The target was a phosphoesterase from Planctomycetota, possibly a single domain of the protein: MKIGILSDVHGHETRLRAALEMLTLHGAQAVVVCGDLGSSVVLRVLAESGLPAHAVAGNMDRPLVDLDRLAAEAGVRFDWQSLDVDLPRARRLSVTHGHTHLLADLIDSQAYAYVCHGHTHRLADHRVGRTRVINPGALHHPRQPPYPTVALLDTAYDKLEILRVES

The starting design was a minibinder of 86 residues: MSFRELASQYSEEEVFRILMSAYDAFGDDDELDDLIEAAFDAYFYGPGDDLEELSDEDRAYIRSVSDEEHAAVFRRALRHYLEHHQ

Co-folded model of the target and the binder:
């Protein structure tokens, strides 16, 4: 299963559209958004992509109190805290933003093949026990690398590709 | 004036717009971005012990920033907002 992973959109609609087009072109079958959407417009862009979308809130989404209702209306799977994605062979991927204790709890549980997060605006790819911990970088204010990125995860081969977004 | 007292002169929606406008505008300075985000979190998570919801790392950073510095960042964000918004 090929999953697009992106984070820290902060309302950057143009970069989000470019990222989703690139992920589709590279064969993504779903997309996970690791929080800090920044605007409800981001939900409409996700819905228009044609990819099954899974989004969590970040710390800077807290004041956007209608985000869950608007996500449901747009057909975007959403949670304020975390989401799980079922993978073949009874494996699971979890998504959380990283601003709460939940990120550490998900990793420490050892219940997941993958835990995806954002928040730091920095790429991460490392393993804690059986769990691969992935940060795709940020679309807005990327820090390391200092350009916007997304990740494409091929769960069949445990293969991660980082894609630079030109926008 | 304390950061909370300063920010209380504005609605929550106004505080959101002020800080987000600064965050969008000041993105070439990672330290300033951290300070803006810390002020944001101090305001929106501060009441009712909601800061305990944040990770130990984020909470420690927010608490390491003095009240005067939170207020200074907010004043800078406010000045930018007033200069650039209709």
């Amino acid at each position: 299963m090929k999953i697009g992973i992106l984070s820290d959109v902060h309302g950057h609609e143009t970069r989000l559209r470019a990222a989703l087009e690139m992920l589709t072109l590279h064969g993504a079958q779903a997309v996970v958004v690791c929080g800090d959407l920044g605007s409800s417009v981001v939900l409409r862009v996700l819905a228009e992509s044609g990819l099954p979308a899974h989004a969590v809130a970040g710390n800077m989404d807290r004041p956007l109190v209608d985000l869950d209702r608007l996500a449901a209306e747009a057909g975007v799977r959403f949670d304020w805290q975390s989401l799980d994605v079922d993978l073949p062979r009874a494996r699971r991927l979890s998504v959380t933003h990283g601003h709460t204790h939940l990120l550490a709890d998900l990793i420490d549980s050892q219940a997941y093949a993958y835990v995806c997060h954002g928040h730091t605006h920095r790429l991460a790819d490392h393993r804690v026990g059986r769990t691969r911990v992935i940060n795709p970088g940020a679309l807005h204010h990327p820090r390391q690398p200092p350009y916007p990125t997304v990740a494409l995860l091929d769960t069949a081969y445990d293969k991660l590709e980082i894609l630079r977004v030109e926008s | 004036m304390s950061f909370r007292e300063l920010a209380s002169q504005y609605s929550e929606e106004e505080v959101f717009r002020i800080l987000m406008s600064a965050y969008d505008a000041f993105g070439d300075d990672d330290e300033l971005d951290d300070l803006i985000e810390a002020a944001f979190d101090a305001y929106f998570y501060g009441p009712g012990d909601d800061l305990e919801e944040l990770s130990d790392e984020d909470r420690a950073y927010i608490r390491s920033v003095s009240d005067e510095e939170h207020a200074a960042v907010f004043r800078r964000a406010l000045r930018h907002y007033l200069e650039h918004h209709q």

The site combined a helical stretch of the target, N59 to R62, with the adjoining P63 and L64 and a group of histidine-rich loops carrying H10, H99, H119, H140, H141 and R143. The binder faced it with its second and third helices, the loop after them and the start of its fourth helix. Every structure and binding effect described here was computed, not measured.

We began with F16->A and M20->Y, both in the binder's second helix, which gave a better predicted binder. F16 had rested on the target's P63 and L64, and the small alanine reached only P63. Tyrosine kept methionine's contact with the target's M60 and added a hydrogen bond to its backbone. That bond may have outweighed the lost contact, although the edits were not tested separately. Both were carried forward in the best design so far.

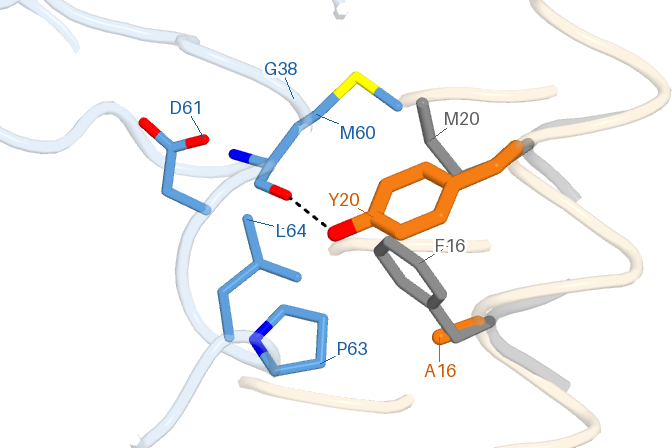
F16->A and M20->Y near the target's M60, P63 and L64, with old side chains in gray, new ones in orange and target residues in blue. In every panel, a dashed line is a polar contact in that particular model; a bond that most other predictions lack is treated as absent in the text.

G27->S, in the loop after that helix, and D34->Q, in the third helix, left predicted binding about the same. Serine drew closer to the target's H141 and made a backbone hydrogen bond with it. Neutral glutamine gave up the salt bridge to the target's R143, and the binder's D30 lost hold of that arginine too. Gains and losses may have cancelled, and neither edit was kept.

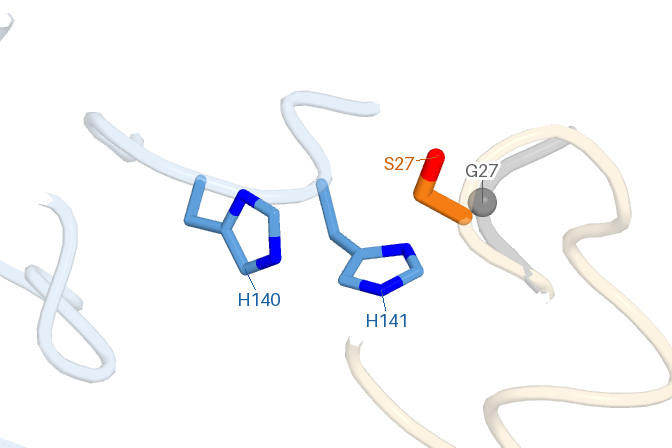
G27->S beside the target's H140 and H141.

The pair D24->Y and L54->K was predicted to weaken binding greatly. D24, in the second helix, had only brushed the target's H140 and H141, whereas tyrosine lay against H10 and H140 and hydrogen-bonded to the backbone of H10 and G11. Loop position 54 stayed in faint contact either way. The contacts did not explain the drop, and the pair was discarded.

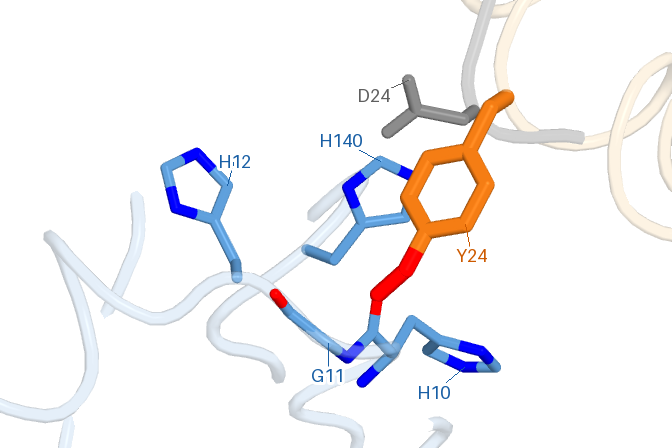
D24->Y among the target's H10, G11, H12 and H140.

With E37->I in the third helix and S55->T in the following loop, the prediction hardly moved. Isoleucine removed a negative charge from beside the target's D36, but also lost the hydrogen bond to N59 and most of the contact with M60, perhaps an even trade. Threonine preserved serine's backbone-to-backbone hydrogen bond with the target's H99. The best design so far stood.

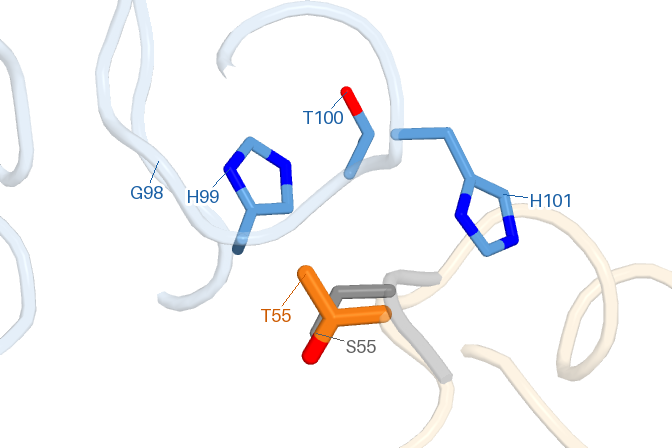
S55->T alongside the target's H99, T100 and H101.

D30->E and D34->N, both in the third helix, made an essentially equivalent predicted binder. Each aspartate had formed a salt bridge with the target's R143. The longer glutamate still lay against R143 but paired with the target's R122, while asparagine made no lasting contact. A neighboring arginine could apparently serve as the charged partner, but the edits were not retained.

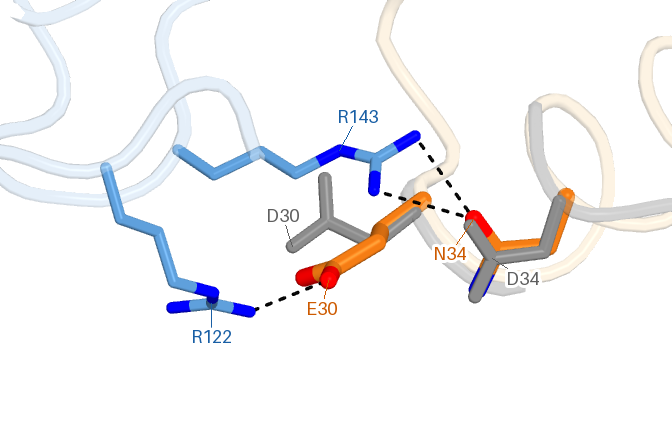
D30->E and D34->N near the target's R122 and R143.

Combining Y20->M with S55->L gave a poorer predicted binder. The restored methionine touched the target's G38 instead of M60, and tyrosine's hydrogen bond was gone. Leucine kept the backbone bond to the target's H99, as threonine had. This pointed to the loss of Y20 as the likelier cause, without isolating it, and the tyrosine stayed.

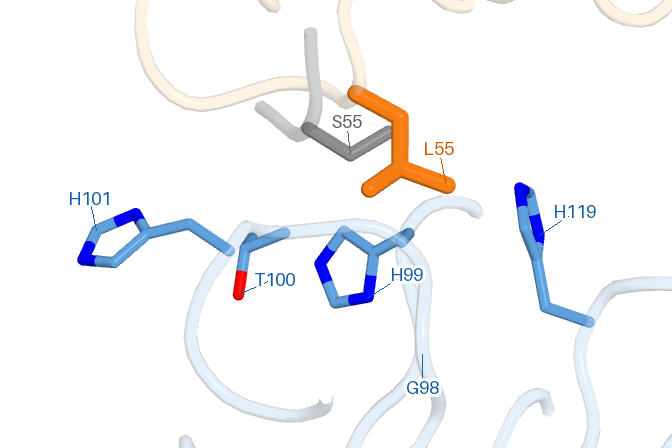
S55->L beside the target's H99, T100 and H101.

Next came G27->A and Y45->R, which were predicted to weaken binding sharply and were set aside. No reliable arrangement of the complex emerged, so there were no new contacts to read. Y45, in the third helix, had lain against the target's N59 and R62, and an arginine there would put like charges together. That seemed the more plausible problem, since position 27 had already accepted serine.

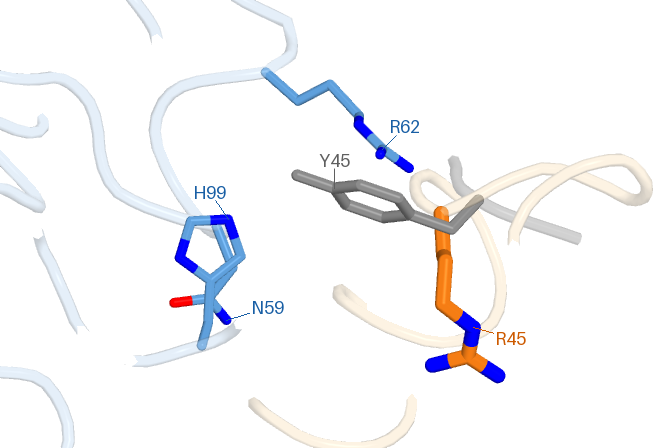
Y45->R with the target's N59, R62 and H99.

The design with Y20->E and E37->Q was a poorer predicted binder. Glutamate at 20 scarcely reached the target's M60, losing both the ring's contact and its hydrogen bond. Glutamine at 37 stayed against M60 but no longer bonded to N59. Because isoleucine at 37 had shed that bond with little apparent cost, suspicion again fell on position 20. Neither edit went forward.

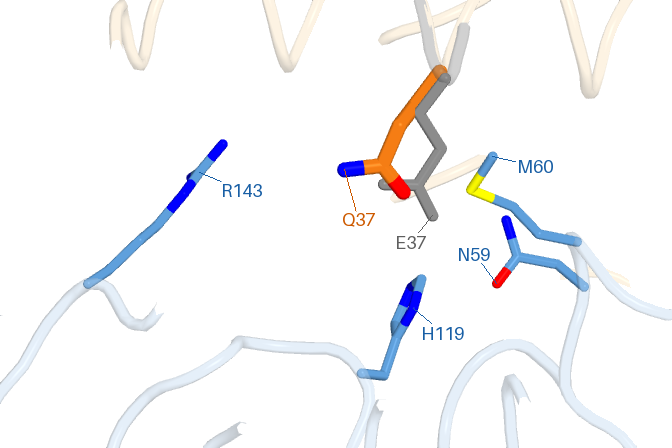
E37->Q near the target's N59 and M60.

E37->I, this time with the loop edit E52->Q, made no appreciable difference to predicted binding. Isoleucine again only grazed the target's N59 and M60, and residue 52 remained on the fringe of H101 whether charged or neutral. Neither glutamate looked essential, but the best design so far was unchanged.

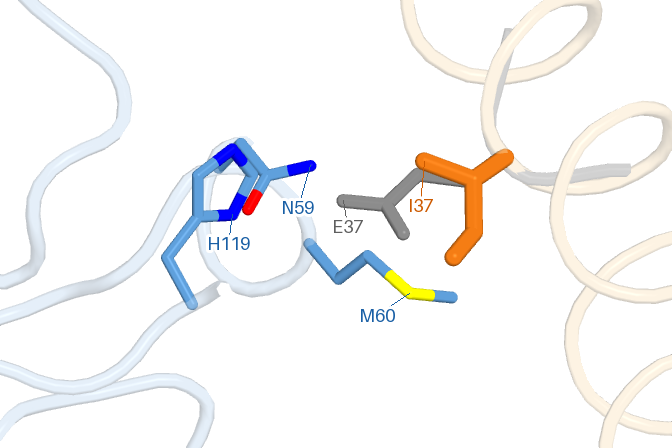
E37->I facing the target's N59 and M60.

D34->Y together with D50->Q produced a much poorer predicted binder. Tyrosine lay against the target's R143 in place of a salt bridge, and the binder's D30 lost some of its hold there. In the loop, glutamine replaced the salt bridge to the target's R62 with a hydrogen bond. As amides had been tolerated at 34, the ring's bulk was a likelier fault there than the missing charge. The pair was dropped.

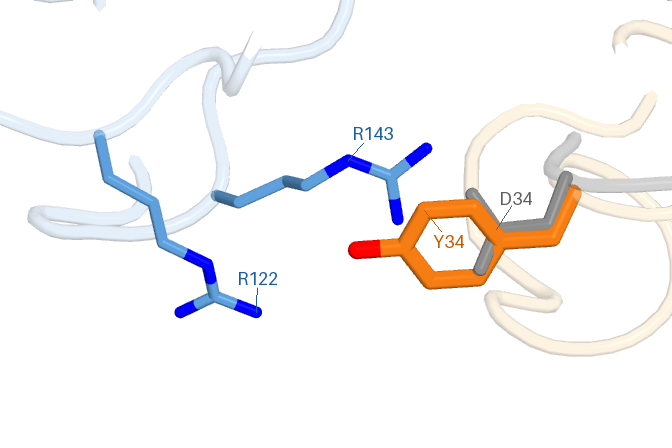
D34->Y near the target's R122 and R143.

Making D24->E and F44->L was predicted to weaken binding substantially. The longer acid at 24 found no stable partner. Leucine, in the third helix, touched the target's R62 and P63 but lacked the backbone hydrogen bond to R62 seen with phenylalanine. Farther away, the binder's D30 lost its salt bridge to the target's R143, suggesting a wider shift in the fit. Blame could not be assigned, and neither edit was kept.

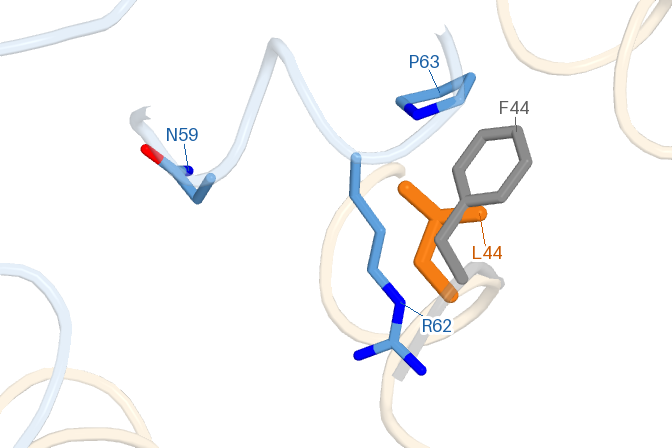
F44->L against the target's N59, R62 and P63.

For G27->H with D30->Q, predicted binding stayed roughly level. Histidine settled against the target's H141, which glycine had hardly reached. Glutamine remained against R143 but lost the salt bridge and backbone hydrogen bond. Either the new contact compensated or the charge at 30 was dispensable, and the best design so far stayed in place.

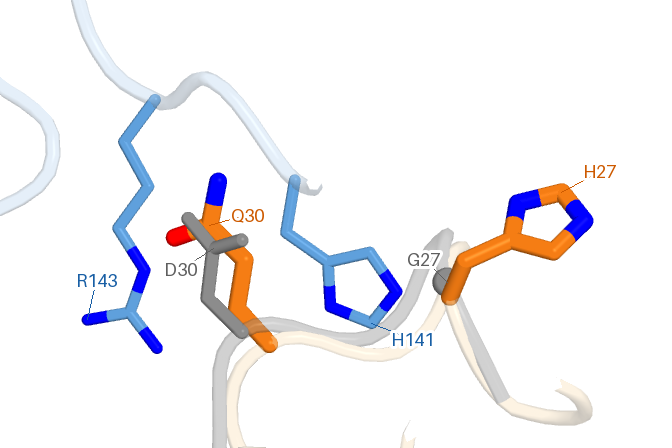
D30->Q and G27->H beside the target's H141 and R143.

D30->M and the loop edit E53->A yielded a far poorer predicted binder, which was not pursued. The complex could not be modelled with confidence. These edits removed the acids that had paired with the target's R143 and R62, respectively. Since neutral glutamine had been tolerated at 30, the trouble may have been the loss of E53, or a nonpolar side chain beside R143.

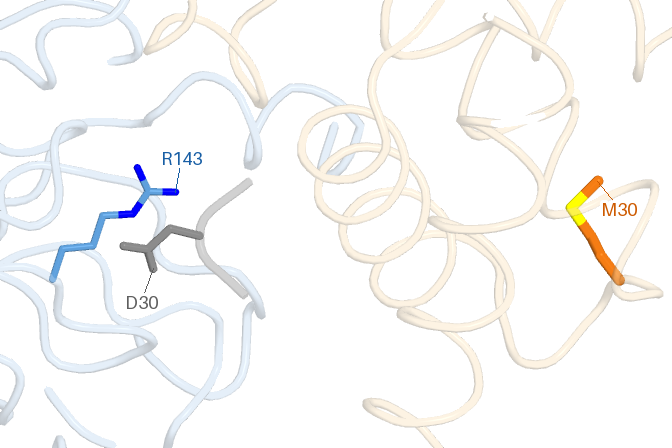
D30->M near the target's R143, with the variant laid onto the earlier design's pose.

We then saw F26->S and D34->Y, a pair predicted to weaken binding severely. F26, in the second helix, had made no consistent target contact, and serine only skimmed the target's H141. Tyrosine again leaned on R143, while the binder's E37 and D41 lost contacts around the target's N59 and M60. This added to the case against a ring at 34, though removing F26 might also have loosened the binder's own fold. Both edits were left behind.

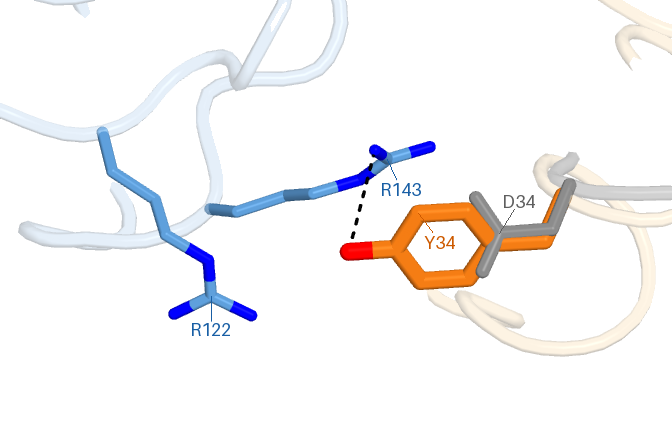
D34->Y with the target's R122 and R143.

Y23->D in the second helix and F40->Y in the third made a much poorer predicted binder. Aspartate hydrogen-bonded to the target's H10 and kept the backbone bond to H141, but lost the ring's contact with H10 and M60. Tyrosine at 40 added hydrogen bonds to the backbone of the target's N59 and M60, while the binder's E37 and D41 lost contacts there. The new polar bonds apparently could not make up for the lost packing, so Y23 and F40 remained.

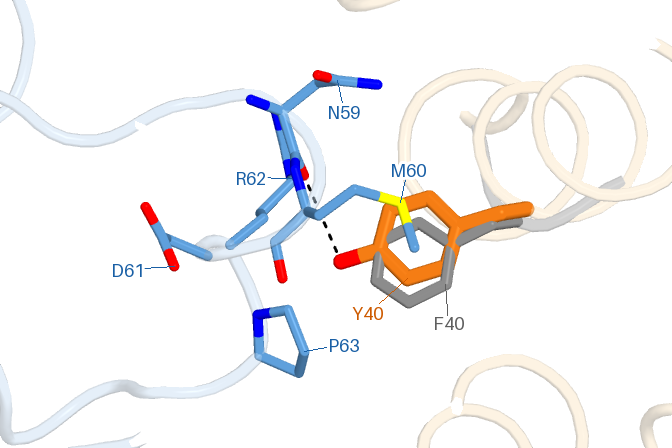
F40->Y over the target's N59, M60 and P63.

F40->M with E52->Q was predicted to weaken binding. Phenylalanine had spanned the target's M60 and P63, whereas methionine reached only M60. Residue 52 was still marginal, and E52->Q had already appeared in a design with no real change. The likely cost was therefore the flat ring that covered both nonpolar residues, and the edits were not adopted.

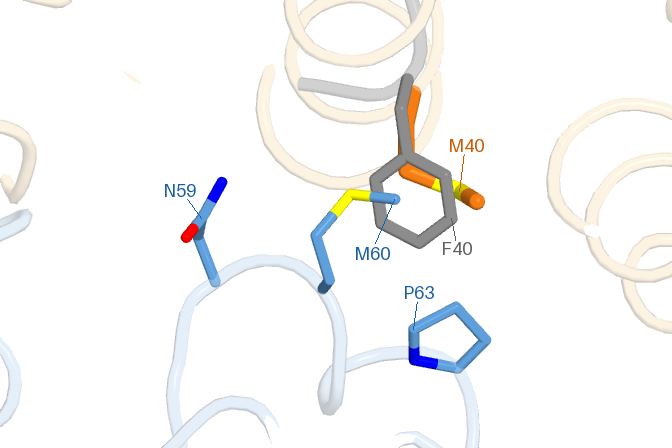
F40->M near the target's M60 and P63.

With D30->K and E53->N came a far poorer predicted binder, and the best design so far held. No dependable bound structure was obtained. Lysine would bring a positive charge up to the target's R143, and asparagine could not form E53's salt bridge with the target's R62. Either could have been responsible, as both acids had again been removed together.

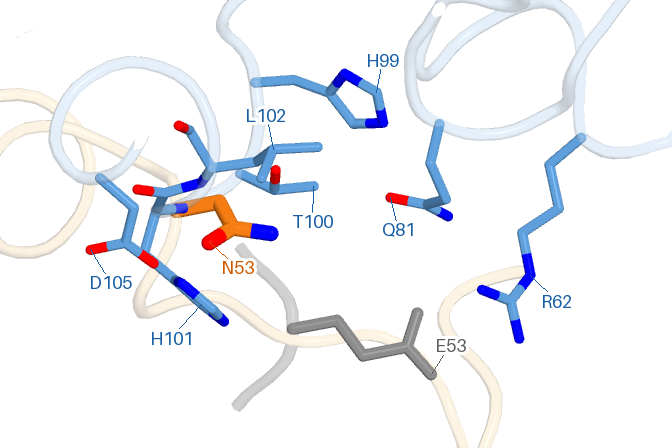
E53->N near the target's R62 and H101, with the variant laid onto the earlier design's pose.

D33->G and Y45->F, both in the third helix, were predicted to strengthen binding. Glycine gave up D33's hydrogen bond to the target's H141, but the binder's loop residue D28 now bonded to that histidine. Phenylalanine kept tyrosine's contacts with the target's N59 and R62 and also lay against H99, so the hydroxyl seemed unnecessary. The binder's R59 gained a hydrogen bond to the target's H101, while its D50 and F44 lost their polar links to R62. The gain could not be credited to either edit alone, and both were carried forward.

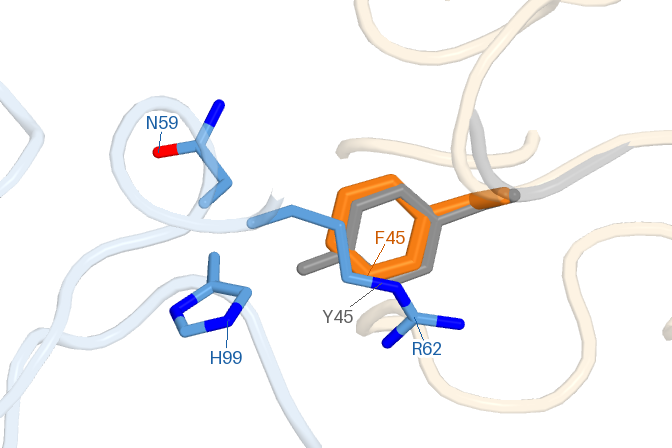
Y45->F among the target's N59, R62 and H99.

That design was the best overall, carrying F16->A, M20->Y, D33->G and Y45->F. It was a far better predicted binder than the start, with a confidently modelled interface.

Its sequence was: MSFRELASQYSEEEVARILYSAYDAFGDDDELGDLIEAAFDAYFFGPGDDLEELSDEDRAYIRSVSDEEHAAVFRRALRHYLEHHQ

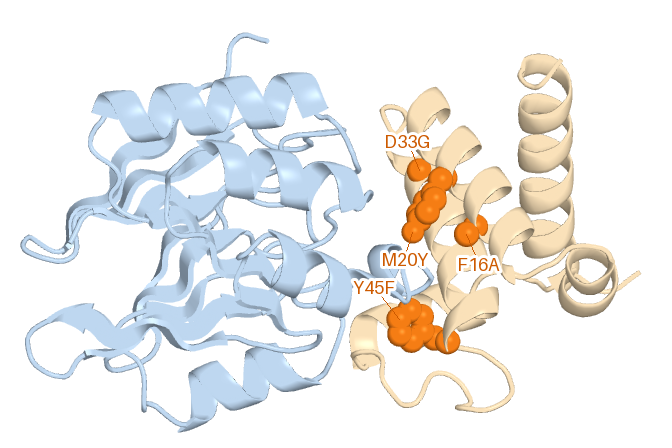
The final complex, with the target in pale blue, the binder in pale orange and the side chains that differ from the start as orange spheres.

So what did this target want from a binder? With edits always made in pairs, the answers remained inferences. The predictions favored aromatic rings around the target's N59 to P63: tyrosine at binder position 20 to cover M60 and bond to its backbone, Y23 bridging M60 and the nearby histidines, and phenylalanines at 40, 44 and 45. Around them, the favored design used D41 to bond to the target's N59, the backbone of S55 to pair with H99, and D28, D58 and R59 to reach the target's histidines. Small residues sufficed at 16 and 33, and positions 27, 37 and 52 allowed some variety.

The predictions also favored acids facing the target's arginines, with E53 at R62 and D30 and D34 at R143, although amides were tolerated at 30 and 34. They argued against removing the acids at 30 and 53 together, placing a positive charge at 30 or 45, putting a bulky ring at 34, or giving up the central aromatics. Both designs that replaced D24 also fared badly, and extra hydrogen bonds alone were no guarantee of stronger predicted binding.